Designing a minibinder for a BadM/Rrf2 family transcriptional regulator

The target is a BadM/Rrf2 family transcriptional regulator from Devosia: MRLTQFTDFALRLLIDLARETSGKRTTIAEASRRLDIPINHLTKIAHRLAKANLLKTSRGRLGGLALSRPAESITVGQVVRVTEPDFALVGCMAGQDCSLAPGCGLAPVLDTALMTFLRVTDKATLADIAHSPQRTGTADSLDPFGEKNPCG

The starting binder: PSRKEEIKERYQERLKELGLDNEEVQEVIDDLFDDDDDDEDDEDEIEFLEMMLDNMIEALKEQQQ

The predicted pose of the binder on its target:
């Protein structure tokens, strides 16, 4: 089970914008080069995020992207809710008929797992994940909470 | 034709003139204009769509260089 590519690229874009400290807006071309994401994908992503008020764009020929709110106020959970098409882990959570209904306990278990996933991701801000102290997998193993790998 | 449809056609023509019309770009245009929950003649949405398309075109032009 994976987050969609759309969500993955959206998070990468937002993290890239969170790293911008000069107040300068980032063009779609600049983001495409830095993230190795095609311009057409970034256009769709920026459109969706701007409609959700997670980033803002400027008009005209020098168009640029910036976060619409401080990176400390945007969580991974908020982004996932905007960019994932649904959280239906199985067909009956999407409203499809199920031959085991009524009395099937699967959907409640999966709904609880989903709520836990969102609870965890709601605690991770863009500011936290944009400035992780170590991100190399070849030198160190770093957990997502910024601690160094104790092994070794 | 609706205001959004006129703008969609105008941008498709502009992309063709610039040599930037390909299947991937056309898919983006179709996706941006396939919003089914809005007022087709909403001036704020039209301005937003134009801004997004202008930004994409400028990025594509930079990539050509």

All structures and binding outcomes here are computer predictions, not measurements.

The first variant changes the binder's methionine 56 to glutamine and glutamine 63 to phenylalanine. The original residues rest on target Thr43 and Ile39, respectively. Does this bind better than the starting design, worse, or equivalently?

Prediction: Far worse, with no reliable placement on the target. A polar amide may be a poor substitute for methionine's greasy contact, though the bulky ring could also be responsible.

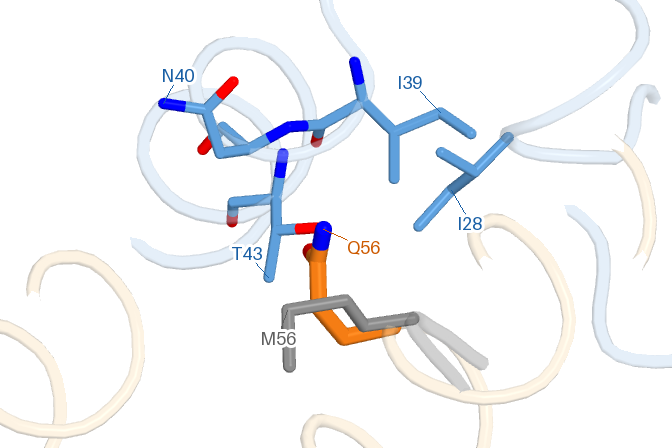
Methionine 56 to glutamine near target Ile28, Ile39, Asn40 and Thr43, with the old side chain gray, the new one orange and target residues blue. In every panel, a dashed line is a polar contact in that particular model; the discussion ignores those that don't recur across predictions.

Binder Glu24 grazes target Asn40, while Ala59 nestles against target Ile28, Ala29 and Ile39. With glutamate 24 to lysine and alanine 59 to serine, how would the binder fare against the running best, still the starting design?

Prediction: Likely far worse, and no clear binding arrangement emerges. Serine may bring an unsatisfied hydroxyl into a nonpolar patch, but the charge reversal cannot be excluded.

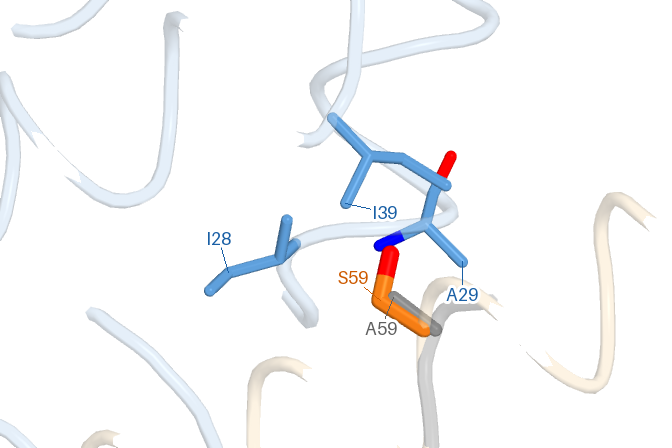
Alanine 59 to serine, with target Ile28, Ala29 and Ile39.

Binder Glu27 and Glu62 form salt bridges with target Lys44 and Arg33, respectively. Would glutamate 27 to isoleucine and glutamate 62 to serine compromise the hold?

Prediction: Yes, they likely weaken it. Ile27 makes no lasting contact and Ser62 only brushes target Ala29. Binder Asp31 picks up a bridge to Lys44, apparently too little to replace the lost charge pairs.

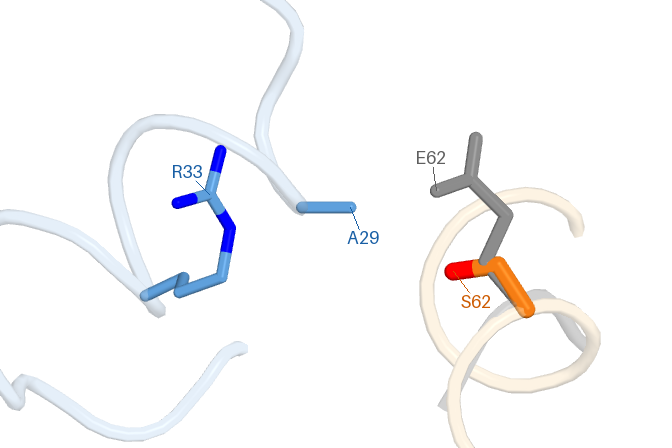
Glutamate 62 to serine, with target Ala29 and Arg33.

Evaluate leucine 49 to methionine with methionine 56 to glutamate. Binder Leu49 skims target His47, and Met56 lies against target Thr43. Better, worse or equivalent?

Prediction: A worse binder. Met49 has no stable contact, while Glu56 hydrogen bonds to target Thr27 and the backbone of Ile28 and Ala29. The binder shifts, pulling its Val28 off target Asn40, Thr43 and Lys44. The new polar bonds may not repay that lost packing.

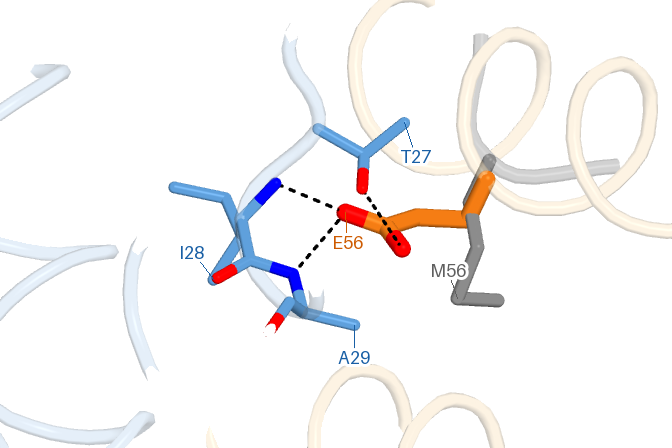
Methionine 56 to glutamate, with target Thr27, Ile28 and Ala29.

Binder Leu32 leans on target His47, and Asn55 lightly touches target Ile28, Thr57, Ser58 and Gly60. How would leucine 32 to aspartate and asparagine 55 to aspartate compare with the running best?

Prediction: Likely far worse, without a dependable docked position. Burying a carboxylate means stripping away its water, a cost that could apply at either site.

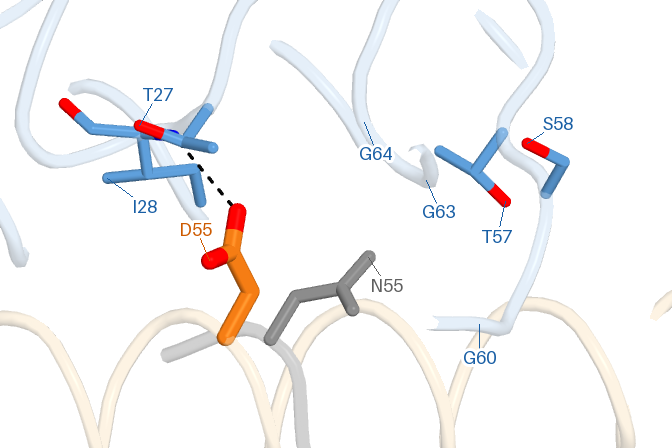
Asparagine 55 to aspartate, with target Thr27, Ile28, Thr57, Ser58, Gly60, Gly63 and Gly64.

Binder Glu27 pairs with target Lys44, and Glu47 makes marginal contact with target Arg59. Would glutamate 27 to valine and glutamate 47 to phenylalanine loosen the grip?

Prediction: Yes, probably severely, and the binder's placement becomes uncertain. Both substitutions remove an acid near a positive target residue, plausibly sacrificing electrostatic attraction.

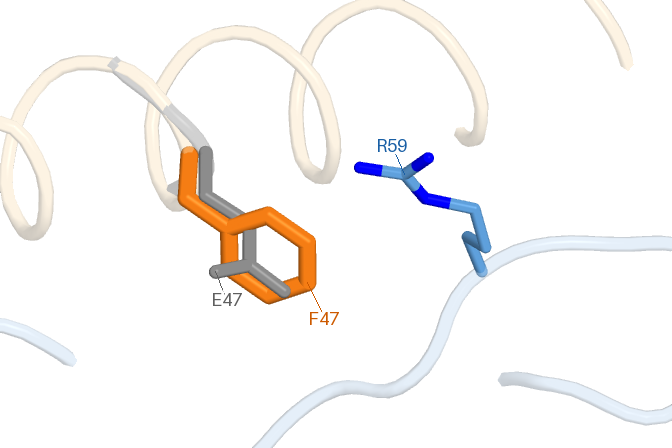
Glutamate 47 to phenylalanine, with target Arg59.

Consider glutamate 13 to alanine with glutamate 27 to aspartate. Binder Glu13 has no regular target contact, while Glu27 bridges to target Lys44. Is the result better, worse or equivalent?

Prediction: A better binder, which becomes the running best with both substitutions. Ala13 stays off the target and Asp27 keeps the bridge. The shorter acid may pair with less loss of flexibility, or alanine may stabilize the binder's first helix; the contacts alone do not explain the gain.

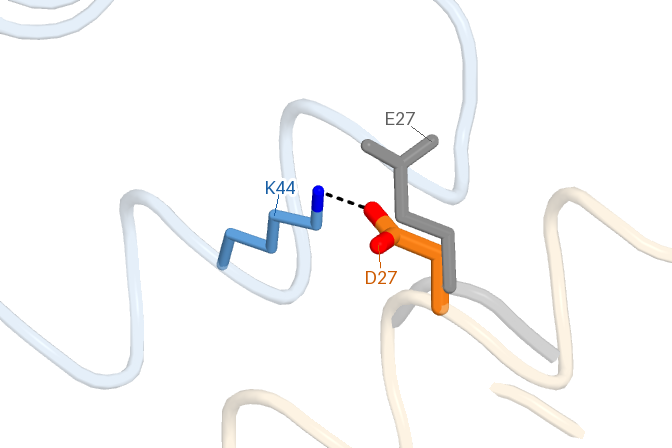
Glutamate 27 to aspartate, with target Lys44.

In the new running best, Glu45 forms a salt bridge with target Lys51, and Leu60 sits against target Ile39. How would the binder fare with glutamate 45 to methionine and leucine 60 to methionine?

Prediction: Likely worse. Met45 settles on target Thr43, Lys44 and His47, while Met60 loses touch. The binder moves and its Asp27 leaves Lys44, so the new packing seems to come at the expense of useful salt bridges.

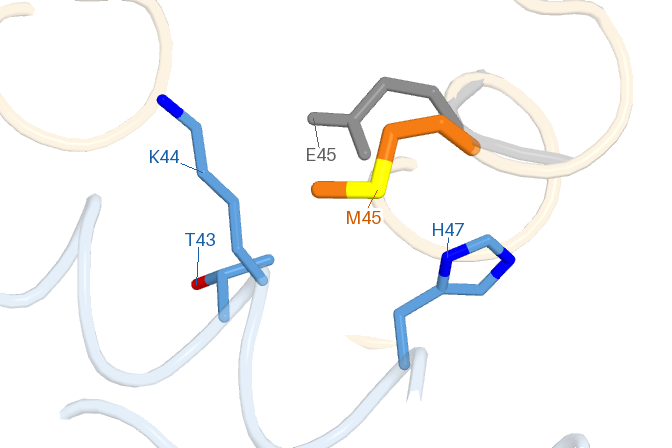
Glutamate 45 to methionine, with target Thr43, Lys44 and His47.

Binder Asn55 now hydrogen bonds to the backbone of target Ser58, and Met56 contacts target Thr43. Would asparagine 55 to aspartate and methionine 56 to histidine undermine the hold?

Prediction: Yes, probably. Asp55 bonds to the backbone of target Ile28, and His56 bonds to target Asn40 while keeping Thr43. However, binder Phe48 leaves target Lys51 and binder Met52 leaves target His47. Those losses, or partial burial of the acid, may outweigh the new bonds.

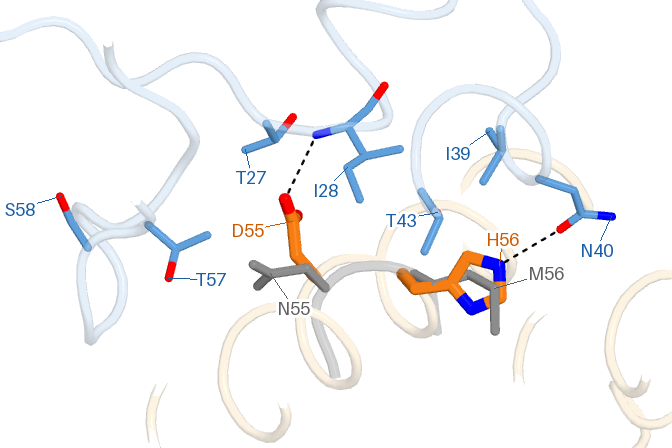
Asparagine 55 to aspartate and methionine 56 to histidine, with target Thr27, Ile28, Ile39, Asn40, Thr43, Thr57 and Ser58.

Evaluate methionine 56 to glutamine with glutamine 63 to lysine, replacing binder residues that touch target Thr43 and Ile39, respectively. Better, worse or equivalent?

Prediction: A far worse binder, docked in a different way. Gln56 hydrogen bonds to target Thr27, and Lys63 finds no stable partner. Every polar replacement of Met56 so far accompanies a loss, suggesting that its nonpolar contact matters, although none is tested alone.

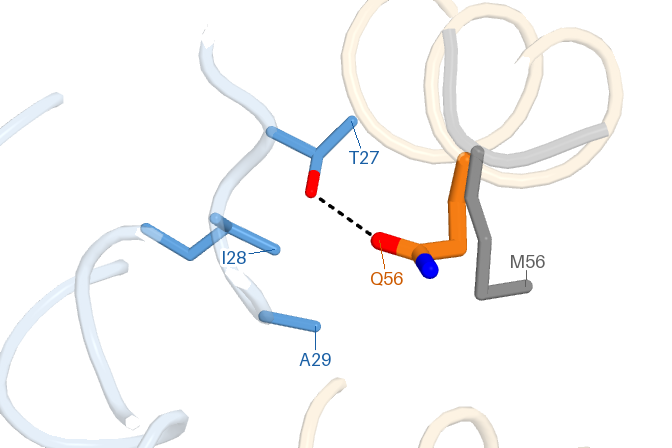
Methionine 56 to glutamine, with target Thr27, Ile28 and Ala29.

Binder Leu49 just reaches target His47, and Ala59 fits against target Ile28, Ala29 and Ile39. Were the binder to carry leucine 49 to aspartate and alanine 59 to asparagine, how would it compare?

Prediction: Likely far worse, with no trustworthy bound structure. Asparagine may be too large and polar for alanine's niche, and aspartate could destabilize the binder's third helix.

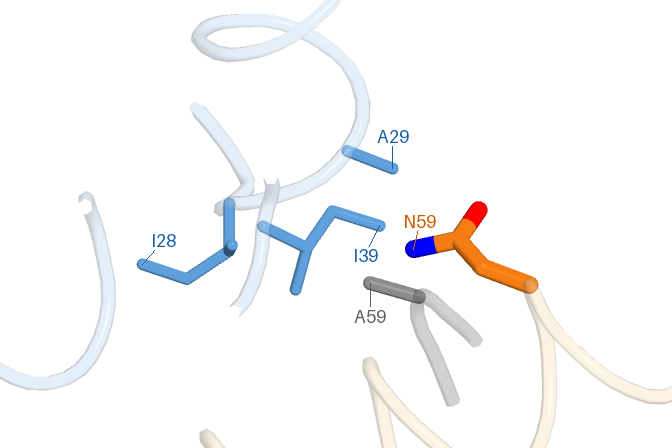
Alanine 59 to asparagine, with target Ile28, Ala29 and Ile39.

Asp38 and Asp41 lie in a binder loop without persistent target contacts. Would aspartate 38 to glutamate and aspartate 41 to glutamate compromise the hold?

Prediction: Unlikely; it probably stays about the same, and the running best is retained. Both glutamates keep the charge and remain off the target. Binder Asp35 loses its bridge to target Lys51, hinting that this pairing is dispensable.

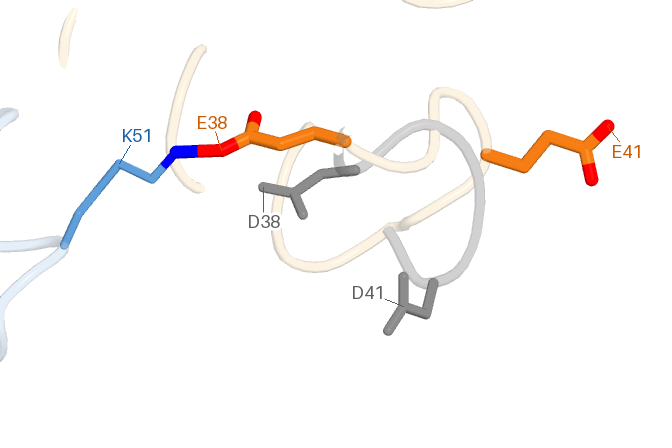
Aspartate 38 to glutamate and aspartate 41 to glutamate, with target Lys51.

Binder Met52 lies among target Thr43, Ala46, His47 and Thr57, while Leu60 covers target Ile39. Do methionine 52 to phenylalanine and leucine 60 to glutamate make a better, worse or equivalent binder?

Prediction: A far worse one. It adopts another orientation, with Phe52 against target Ile28, Thr57, Gly63 and Leu65, and Glu60 bridging to target Arg61. The ring may not fit the original site, and a charge is probably unwelcome beside Ile39.

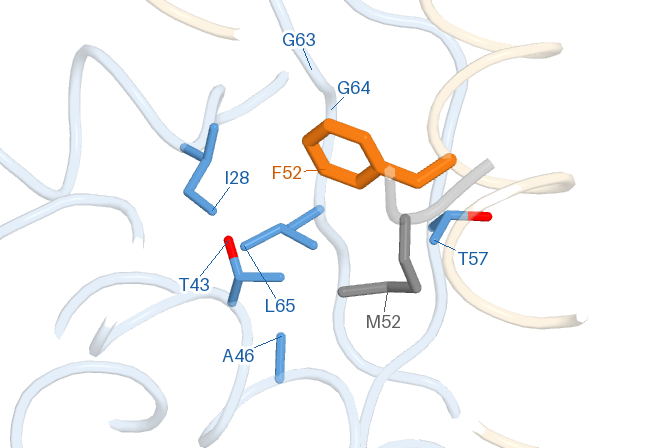
Methionine 52 to phenylalanine, with target Ile28, Thr43, Ala46, Thr57, Gly63, Gly64 and Leu65.

Binder Glu45 pairs with target Lys51, and Ala59 tucks against target Ile28, Ala29 and Ile39. How would glutamate 45 to glutamine and alanine 59 to phenylalanine fare against the running best?

Prediction: Likely worse. Neutral Gln45 only grazes Lys51, and Phe59 lies on target Ala29, Arg33 and Ile39. The binder shifts, its Phe48 trading target His47 and Lys51 for Ala46 and Lys56. The lost bridge or the ring's bulk could explain the decline.

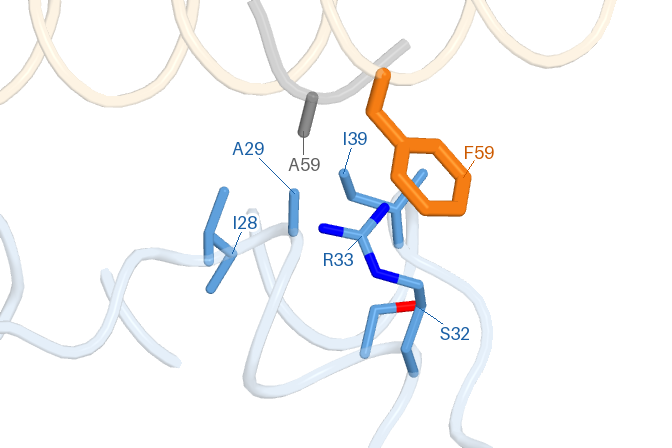
Alanine 59 to phenylalanine, with target Ile28, Ala29, Ser32, Arg33 and Ile39.

Binder Leu49 brushes target His47, and Glu62 bridges to target Arg33. Would leucine 49 to lysine and glutamate 62 to tyrosine weaken the hold?

Prediction: Yes, likely so. Lys49 still skims His47, Tyr62 scarcely reaches target Ala29, and binder Glu45 loses its bridge to target Lys51. As with serine at 62, giving up the Arg33 pairing is a plausible contributor.

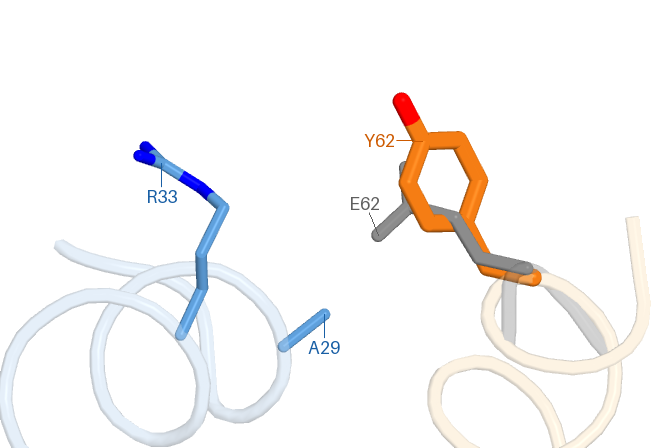
Glutamate 62 to tyrosine, with target Ala29 and Arg33.

Evaluate methionine 52 to leucine with asparagine 55 to glutamine. Binder Met52 contacts target Thr43, Ala46, His47 and Thr57, and Asn55 bonds to the backbone of target Ser58. Better, worse or equivalent?

Prediction: A far better binder, and both substitutions enter the running best. The binder shifts, and Leu52 keeps Thr43, Ala46 and His47 while exchanging Thr57 for target Ile28. Gln55 lies along target Thr27 and Ile28 and hydrogen bonds to the backbone of Ile28 and Gly63. Compact hydrophobic packing and a longer neutral amide probably suit this surface, though their contributions cannot be separated.

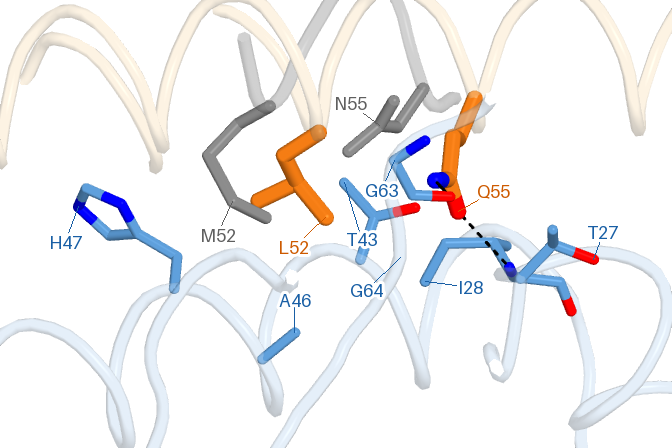
Methionine 52 to leucine and asparagine 55 to glutamine, with target Thr27, Ile28, Thr43, Ala46, His47, Gly63 and Gly64.

In this running best, Glu45 still pairs with target Lys51 and Met56 still rests on target Thr43. How would the binder fare with glutamate 45 to tyrosine and methionine 56 to histidine?

Prediction: Likely far worse. It docks differently, with Tyr45 against target Thr43, Lys44 and His47, and His56 barely reaching target Ala29. Both original contacts disappear, suggesting that they help position the binder's third helix.

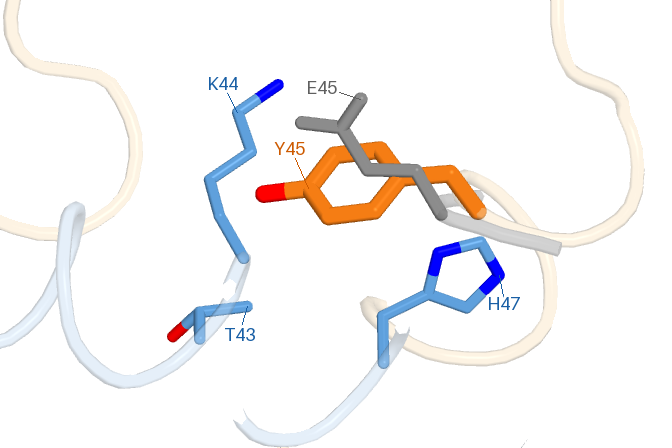
Glutamate 45 to tyrosine, with target Thr43, Lys44 and His47.

The best design overall carries Ala13, Asp27, Leu52 and Gln55, and is predicted to bind far better than the start: PSRKEEIKERYQARLKELGLDNEEVQDVIDDLFDDDDDDEDDEDEIEFLEMLLDQMIEALKEQQQ

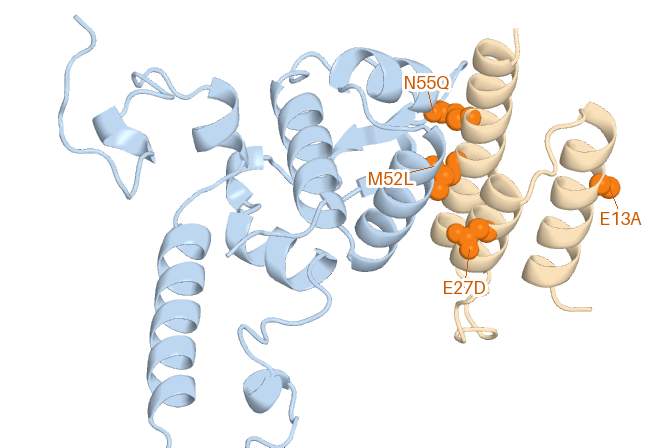
The whole final complex, with the target pale blue, the binder pale orange and side chains that differ from the start as orange spheres.

For this target, the predictions favor a nonpolar core, largely on the binder's third helix. Leu52 fits among target Ile28, Thr43, Ala46 and His47, Met56 covers Thr43, and small Ala59 and larger Leu60 meet Ile39. Binder Phe48, never varied, spans target Ala46, Ala50, Leu55, Lys56, Thr57 and Leu65. From the second helix, Val28 and Leu32 cover the stretch around target Thr43 and His47. Beside this core, the predictions favor a neutral amide at binder position 55, long enough to reach the backbone of target Ile28 and Gly63.

Around the edge they favor acids: binder Asp27 for target Lys44, Glu45 for Lys51, Glu47 for Arg59 and Glu62 for Arg33. They argue against removing those charges, putting polar side chains at binder positions 32, 56, 59 or 60, or placing aromatic rings at 52 or 59. Because the substitutions come in pairs, each of these preferences is an inference, firmest where several variants agree.